# Reading the interface of a minibinder against an arginase family protein

The starting design is a helical minibinder of 67 residues, modelled against loops of an arginase family protein from Anaerotignum.

Target sequence: MKSDVTIMDFTGIYEKERFYRGVHVHWIDCRDIQGTNCYCDEEGEQALRRKIAPYSAEAIHFIDSGNYHYMTKLWTEKLREPFVLAVADHHPDMQPPLFQELLSCGCWVNGVLDGNPYVQKVVLLGADKELVAAVPEPYRSRMVAYEESQIAEGDRWESCFPKDLPVYLSIDKDILSPSQVHTNWQQGTLTFSQLQNVILELFHRCRVLGADICGECADALFHAADDKVILQDDSVNGRLLHILMALGKERKA

Starting design: MKIEELLKELFEDEKNVKKFEKAFKKAAKKKGDEEKLMEEIEKKLEETNGNKSEQFFTLQRVLQKYQ

Computed backbone of the complex, before any changes:
Amino acid sequence: MKSDVTIMDFTGIYEKERFYRGVHVHWIDCRDIQGTNCYCDEEGEQALRRKIAPYSAEAIHFIDSGNYHYMTKLWTEKLREPFVLAVADHHPDMQPPLFQELLSCGCWVNGVLDGNPYVQKVVLLGADKELVAAVPEPYRSRMVAYEESQIAEGDRWESCFPKDLPVYLSIDKDILSPSQVHTNWQQGTLTFSQLQNVILELFHRCRVLGADICGECADALFHAADDKVILQDDSVNGRLLHILMALGKERKA
Amino acid sequence: MKIEELLKELFEDEKNVKKFEKAFKKAAKKKGDEEKLMEEIEKKLEETNGNKSEQFFTLQRVLQKYQ
Repeated sequence: MKSDVTIMDFTGIYEKERFYRGVHVHWIDCRDIQGTNCYCDEEGEQALRRKIAPYSAEAIHFIDSGNYHYMTKLWTEKLREPFVLAVADHHPDMQPPLFQELLSCGCWVNGVLDGNPYVQKVVLLGADKELVAAVPEPYRSRMVAYEESQIAEGDRWESCFPKDLPVYLSIDKDILSPSQVHTNWQQGTLTFSQLQNVILELFHRCRVLGADICGECADALFHAADDKVILQDDSVNGRLLHILMALGKERKA
Repeated sequence: MKIEELLKELFEDEKNVKKFEKAFKKAAKKKGDEEKLMEEIEKKLEETNGNKSEQFFTLQRVLQKYQ
């Protein structure tokens, strides 16, 4: 994994944060692209692909709120070897699409399974048990899930990762309890230490090609009392960035 | 509340508003009762406690039942 860092600015929320200061970042302005909120059409996808074309998928990408989590599909399209997609998220993002022609934050994992020739397997970590149970075929048989209580109880999820395949890691901060961070989506119950342990164990077992982070609380831009929300998000982003950069350097081979 | 007003409130994007409005009309035809569909949507949206992002998925799930 390269030490490059991208900031994809869809909402303006990152301008209120500071975690990226002192790090060389590529700031990608996405605010002018229409039709990106939760759903993205073909025209929007092509515009976003053009925006990310200069940058490697084998890096660290901050992709704004969970409304834009579908960017992981566009980043992983740039990969050119067989890989496992690991998703640390309260939501499986494998709902049946309402619109088959649109990419959405609720179905993008299905889109990866349908369209990415290199993805071998999807592993969901920390998702809600009922939402996972609702994932339909044919996608259910192409994924493995360890729901949030299994992660919290220390189930041996890492054994489902083949040692010979690299991983792309996608993190939605809504996996964390509201006591740890705020997002604009329903949140899980994990502590930051539990998420950090997932990241550490994954890097220990597997070669990690790249990572992305979403789960900003863009709603905080519109509430005067929400400076604490932004500070919490900024702090968590800084801790995640530090961990990923440190672990990415250790994996020189 | 009219579906168009709800959709404009949830989405800032006219393309998405138009697509969801079409999906609503299709779902209403399949359910056979537009007013009852709207009542179902409103009840489910109340359960989200005003969270816009959760309202998006709630709307999607209700409409998907009738596709």

All structures and binding effects here are computational predictions, not experimental measurements.

From binder helix 2, Lys19, Phe20 and Ala23 lie against a target patch comprising Tyr39, Leu98, Phe99 and Leu102. From helix 4, Ser53 and Glu54 hydrogen-bond to the target's Asn184–Gln186 loop, Phe56 and Phe57 rest on its Trp185, and Gln60 hydrogen-bonds to its Tyr39.

Each mutant is compared with the parent sequence, meaning the best design so far.

## 1. N16F/F57M/Q64N

Is predicted binding diminished in the N16F/F57M/Q64N mutant? No, it is greatly enhanced, and this becomes the parent sequence.

In helix 2, Asn16 only grazed the target, whereas Phe16 packs against target Gly35, Tyr39 and Leu102. In helix 4, Met57 keeps the contact with target Trp185 but trades Cys105 and Gly106 for Tyr39, while Asn64 adds a hydrogen bond to the target's Pro96 backbone. Added nonpolar burial and polar pairing could both contribute, but no single mutation can be credited.

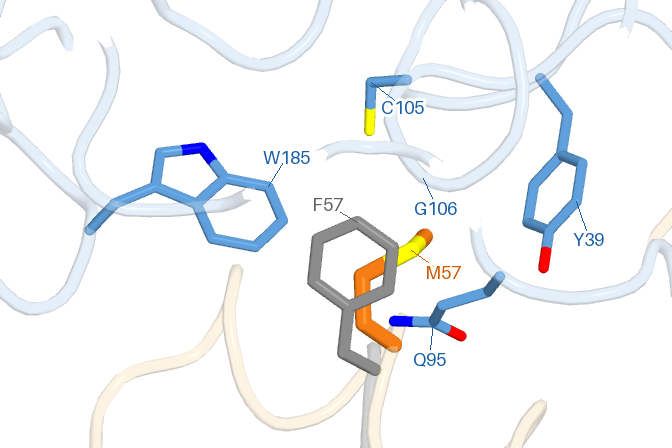
F57M beside target Tyr39, Cys105, Gly106 and Trp185, with the old side chain gray, the new one orange and target residues blue. Only one of the repeated predictions is pictured each time, with dashes for its possible hydrogen bonds; the text counts only contacts that most of the models share.

## 2. S53R/Q60W/R61E

Does S53R/Q60W/R61E help or harm predicted binding? It harms it severely, and the parent sequence stays.

The mutant has no reliable docked structure to inspect. In the parent sequence, Ser53 hydrogen-bonds to target Asn184, Gln60 does so to target Tyr39 and Gln95, and Arg61 hardly reaches the target. Bulky replacements might disrupt those bonds, though the blame cannot be apportioned.

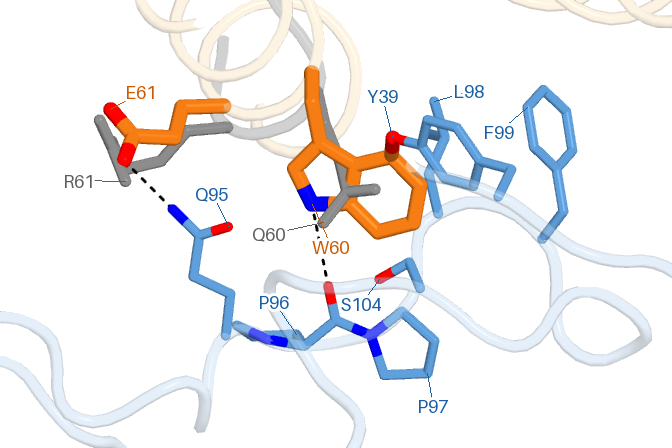
Q60W and R61E near target Tyr39, Gln95 and Leu98.

## 3. F16I

Is the F16I mutant expected to bind less or more avidly than the parent sequence? More avidly, so Ile16 is carried forward.

Of the ring's contacts with target Gly35, Tyr39 and Leu102, isoleucine keeps only Tyr39. Elsewhere, binder Phe56 gains packing against target Cys105 and Trp185, and binder Lys15 loses its salt bridge to Asp41. A smaller hydrophobic side chain may let the helices seat better.

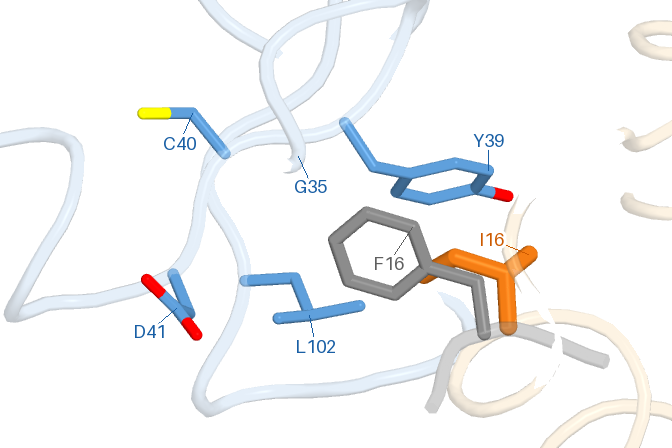
F16I with target Gly35, Tyr39 and Leu102.

## 4. E54Q

Does E54Q leave predicted binding unchanged? No, binding goes down, and Glu54 stays.

The binder's glutamate hydrogen-bonds to target His91 and the Gln186 backbone, and packs against both residues and Trp185. Glutamine retains only the Trp185 packing, and new polar contacts elsewhere do not compensate. Because the side chains are similar in size, the carboxylate's charge and ability to accept hydrogen bonds probably matter.

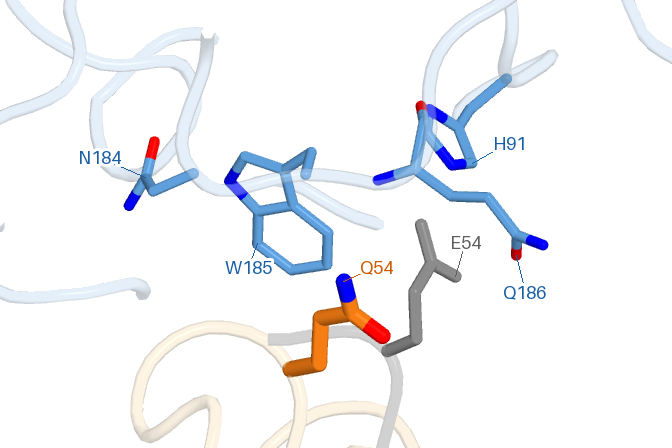
E54Q with target His91, Trp185 and Gln186.

## 5. N51S

Should N51S go into an affinity-maturation round? No; it seems to undermine predicted binding, so it is dropped.

Asn51, in the binder loop before helix 4, only brushes target residues 184–186. Serine packs against Asn184 and hydrogen-bonds to its backbone. However, binder Ser53 loses its own bond to that backbone, and Glu54 loses target His91. The new bond apparently comes at the expense of more useful ones.

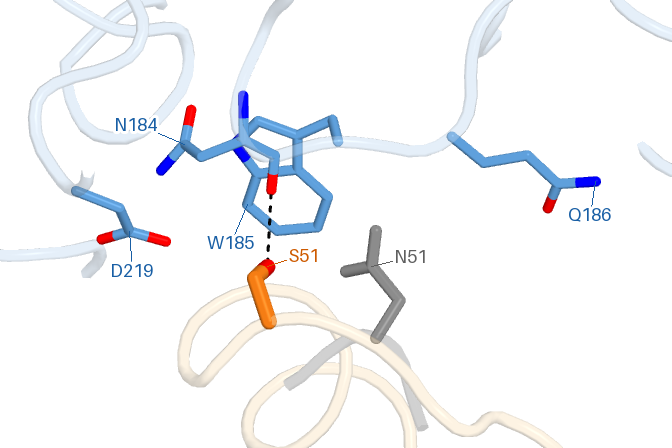
N51S beside target Asn184, Trp185 and Gln186.

## 6. F20L/F56G/R61H

Is modelled binding diminished in the F20L/F56G/R61H mutant? No, it is about the same, and the parent sequence is retained.

Leu20 keeps target Phe99 but gives up Tyr39 and Leu98. Gly56 abandons the packing on target Cys38, Tyr39, Cys105 and Trp185, and His61 makes no lasting contact. Tolerating so much loss suggests that neither binder ring is indispensable, although opposing effects could be cancelling.

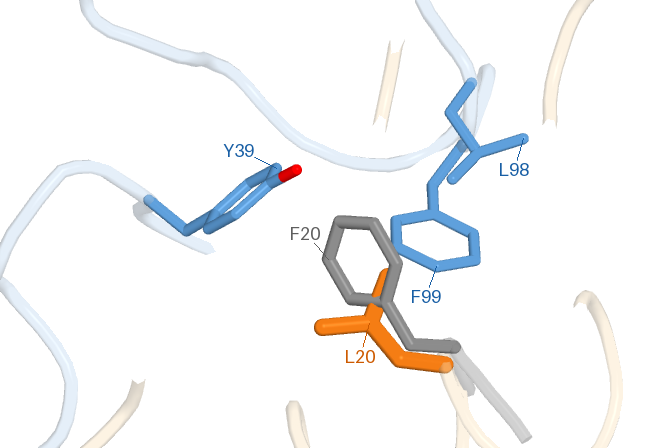
F20L with target Tyr39, Leu98 and Phe99.

## 7. R61S

Put plainly, is R61S predicted to help or harm binding? Neither, really, so Arg61 remains.

The binder's arginine merely skims target Gln95 and Leu131, and serine skims only Gln95. At this edge of the interface, a long, positively charged side chain seems to add little.

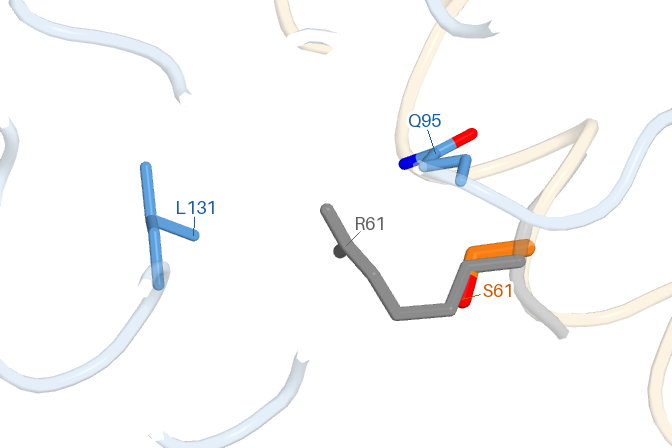
R61S near target Gln95 and Leu131.

## 8. F20I/N51S/S53K

Does the F20I/N51S/S53K mutant bind less or more avidly in the prediction? Far less avidly, and it is set aside.

Ile20 holds only target Phe99, and Ser51 makes little contact. Lys53 forms a salt bridge with target Asp93 and packs against His91 and Trp185, but lacks serine's bonds to Asn184. The binder shifts, and its Glu54 loses the bond to target Gln186. Disturbing this region is a plausible cause, but N51S is already unfavorable alone, so the lysine's share is unknown.

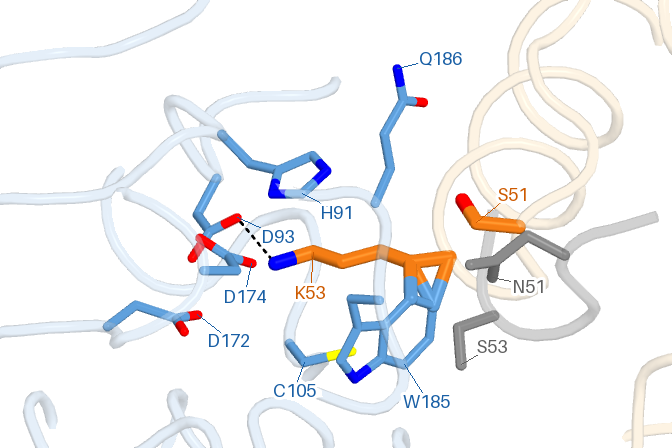
S53K and N51S with target His91, Asp93, Trp185 and Gln186.

## 9. I16L

Does I16L leave computed binding unchanged? Yes, essentially, and Ile16 is kept.

Both isomers pack against target Tyr39. The position appears to favor a medium-sized aliphatic side chain, with little regard for where it branches.

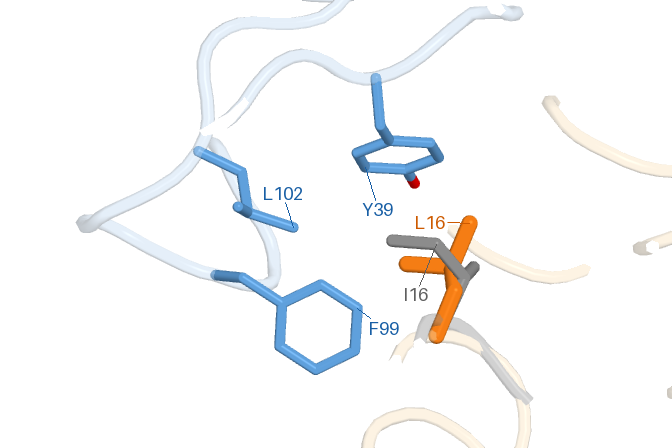
I16L with target Tyr39, Phe99 and Leu102.

## 10. R61D

Does R61D belong in an affinity-maturation round? No; it is predicted to weaken binding, and is left out.

Aspartate turns a glancing contact with target Gln95 into a hydrogen bond, while binder Phe56 loses target Cys105. Since serine is tolerated here, losing arginine is an unlikely explanation. The negative charge, or aspartate's low helix propensity, may be responsible; the contacts do not settle it.

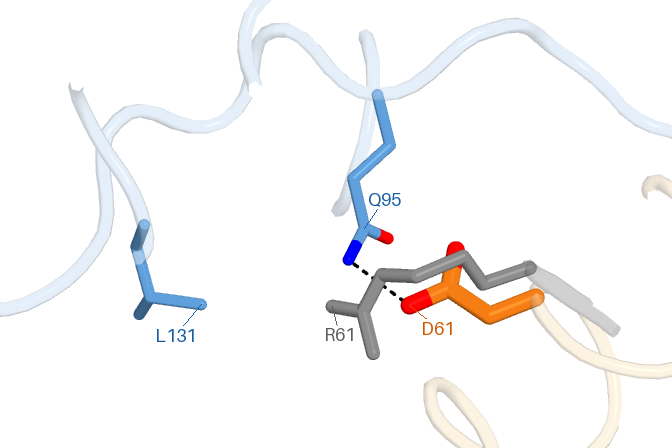
R61D near target Gln95 and Leu131.

## 11. S53T

Is predicted binding diminished in the S53T mutant? Yes, it is, and Ser53 stays.

Threonine preserves the hydrogen bond to the target's Asn184 backbone and the packing on Trp185, but loses the bond to the Asn184 side chain. Its extra methyl group may hinder placement of the hydroxyl, suggesting a site with little spare room.

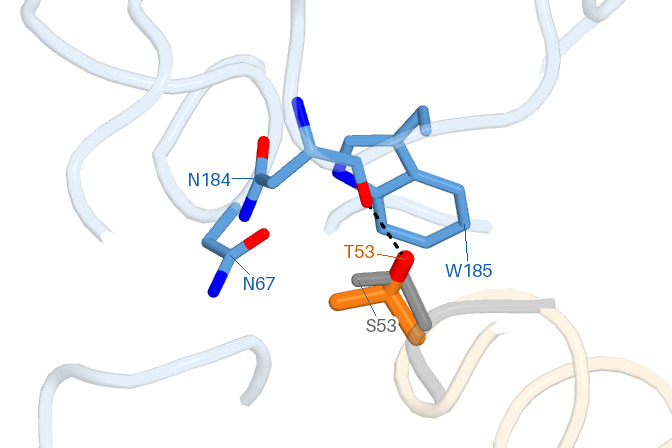
S53T with target Asn67, Asn184 and Trp185.

## 12. F20N/N51R/M57N

Does F20N/N51R/M57N help or harm modelled binding? It harms it greatly, and the parent sequence stands.

No dependable binding arrangement emerges. In the parent sequence, Phe20 covers target Tyr39, Leu98 and Phe99, while Met57 lies against target His91, Gln95 and Trp185. Short polar asparagines would probably cover these surfaces poorly, and arginine may crowd the binder loop, but their effects cannot be separated.

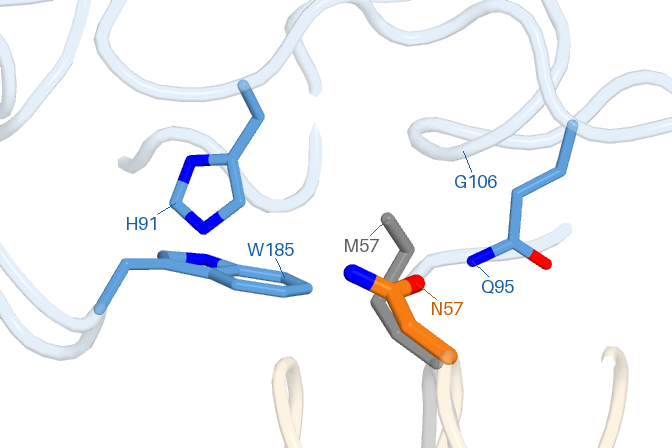
M57N, with the mutant laid onto the earlier design's pose, near target His91, Gln95 and Trp185.

## 13. F11Y

Would the F11Y mutant be expected to bind less or more avidly? About equally avidly, so Phe11 is retained.

Phe11, in a binder loop, packs against target Tyr39, which tyrosine scarcely reaches. Binder Phe56 also loses target Cys105 and Trp185. These contacts seem to carry little weight, and the added hydroxyl brings no evident benefit.

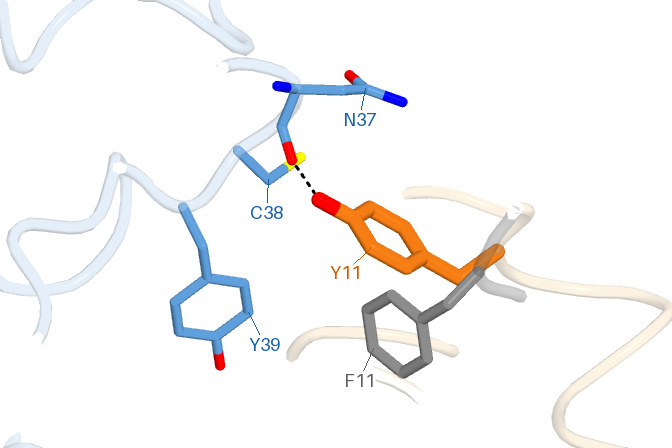
F11Y beside target Asn37, Cys38 and Tyr39.

## 14. F56Q

Does F56Q leave predicted binding unchanged? No, binding goes up, and this mutant becomes the parent sequence.

The binder's ring packed against target Cys38, Tyr39, Cys105 and Trp185, whereas glutamine only grazes Cys38. Binder Met57 now reaches target Tyr39, while losing its packing on Gln95. Removing the ring may let methionine settle better, though the contacts do not fully explain the gain. The earlier tolerance of Gly56, alongside other mutations, also fits a dispensable ring.

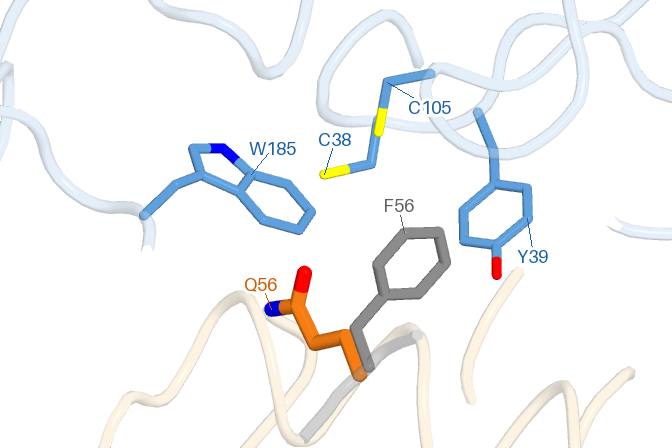
F56Q with target Cys38, Tyr39, Cys105 and Trp185.

## 15. E54F

Should E54F be taken into affinity maturation? No; it sharply undermines predicted binding, and Glu54 is kept.

Phenylalanine packs against target Trp185 but cannot supply glutamate's hydrogen bonds to His91 and Gln186. Binder Gln60 also loses its bond to target Gln95. Together with E54Q, this suggests that the site needs the carboxylate, and that Trp185 packing alone is insufficient.

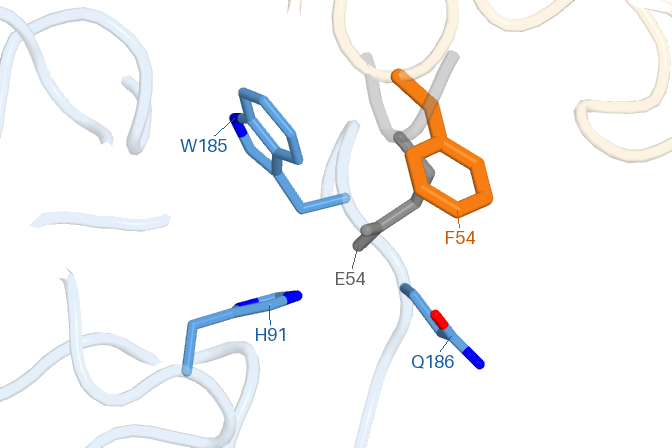
E54F with target His91, Trp185 and Gln186.

## What this target wants from a binder

The best design is the trial 14 mutant, which carries N16I/F56Q/F57M/Q64N relative to the start. It is predicted to bind far better, with a confidently modelled interface.

Final design: MKIEELLKELFEDEKIVKKFEKAFKKAAKKKGDEEKLMEEIEKKLEETNGNKSEQQMTLQRVLNKYQ

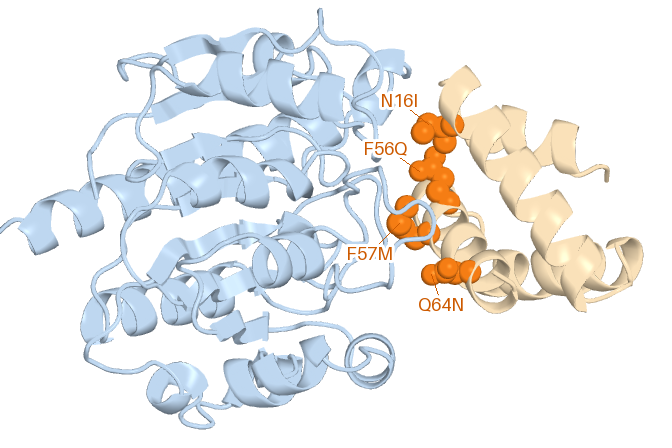
The final complex, with the target pale blue, the binder pale orange and the side chains that differ from the start as orange spheres.

The predictions favor precise polar chemistry at the start of binder helix 4: a small serine at 53 to bond with target Asn184, and glutamate at 54 to engage target His91 and Gln186. Asparagine is preferred to serine at nearby binder position 51.

Against target Tyr39, they favor isoleucine or leucine at binder position 16, and glutamine over phenylalanine at 56. The best design also has Met57 bridging target Tyr39 and Trp185, Phe20 covering the Tyr39, Leu98 and Phe99 patch, Gln60 bonding to Tyr39 and Gln95, and Asn64 bonding to the Pro96 and Pro97 backbone. Those binder positions were never varied alone, so their requirements are less certain.

The predictions argue against enlarging binder residue 53, removing the carboxylate at 54, or placing aspartate at the otherwise fairly tolerant position 61. A new hydrogen bond or a larger ring is not automatically favored, especially when its neighbors lose their hold on the target.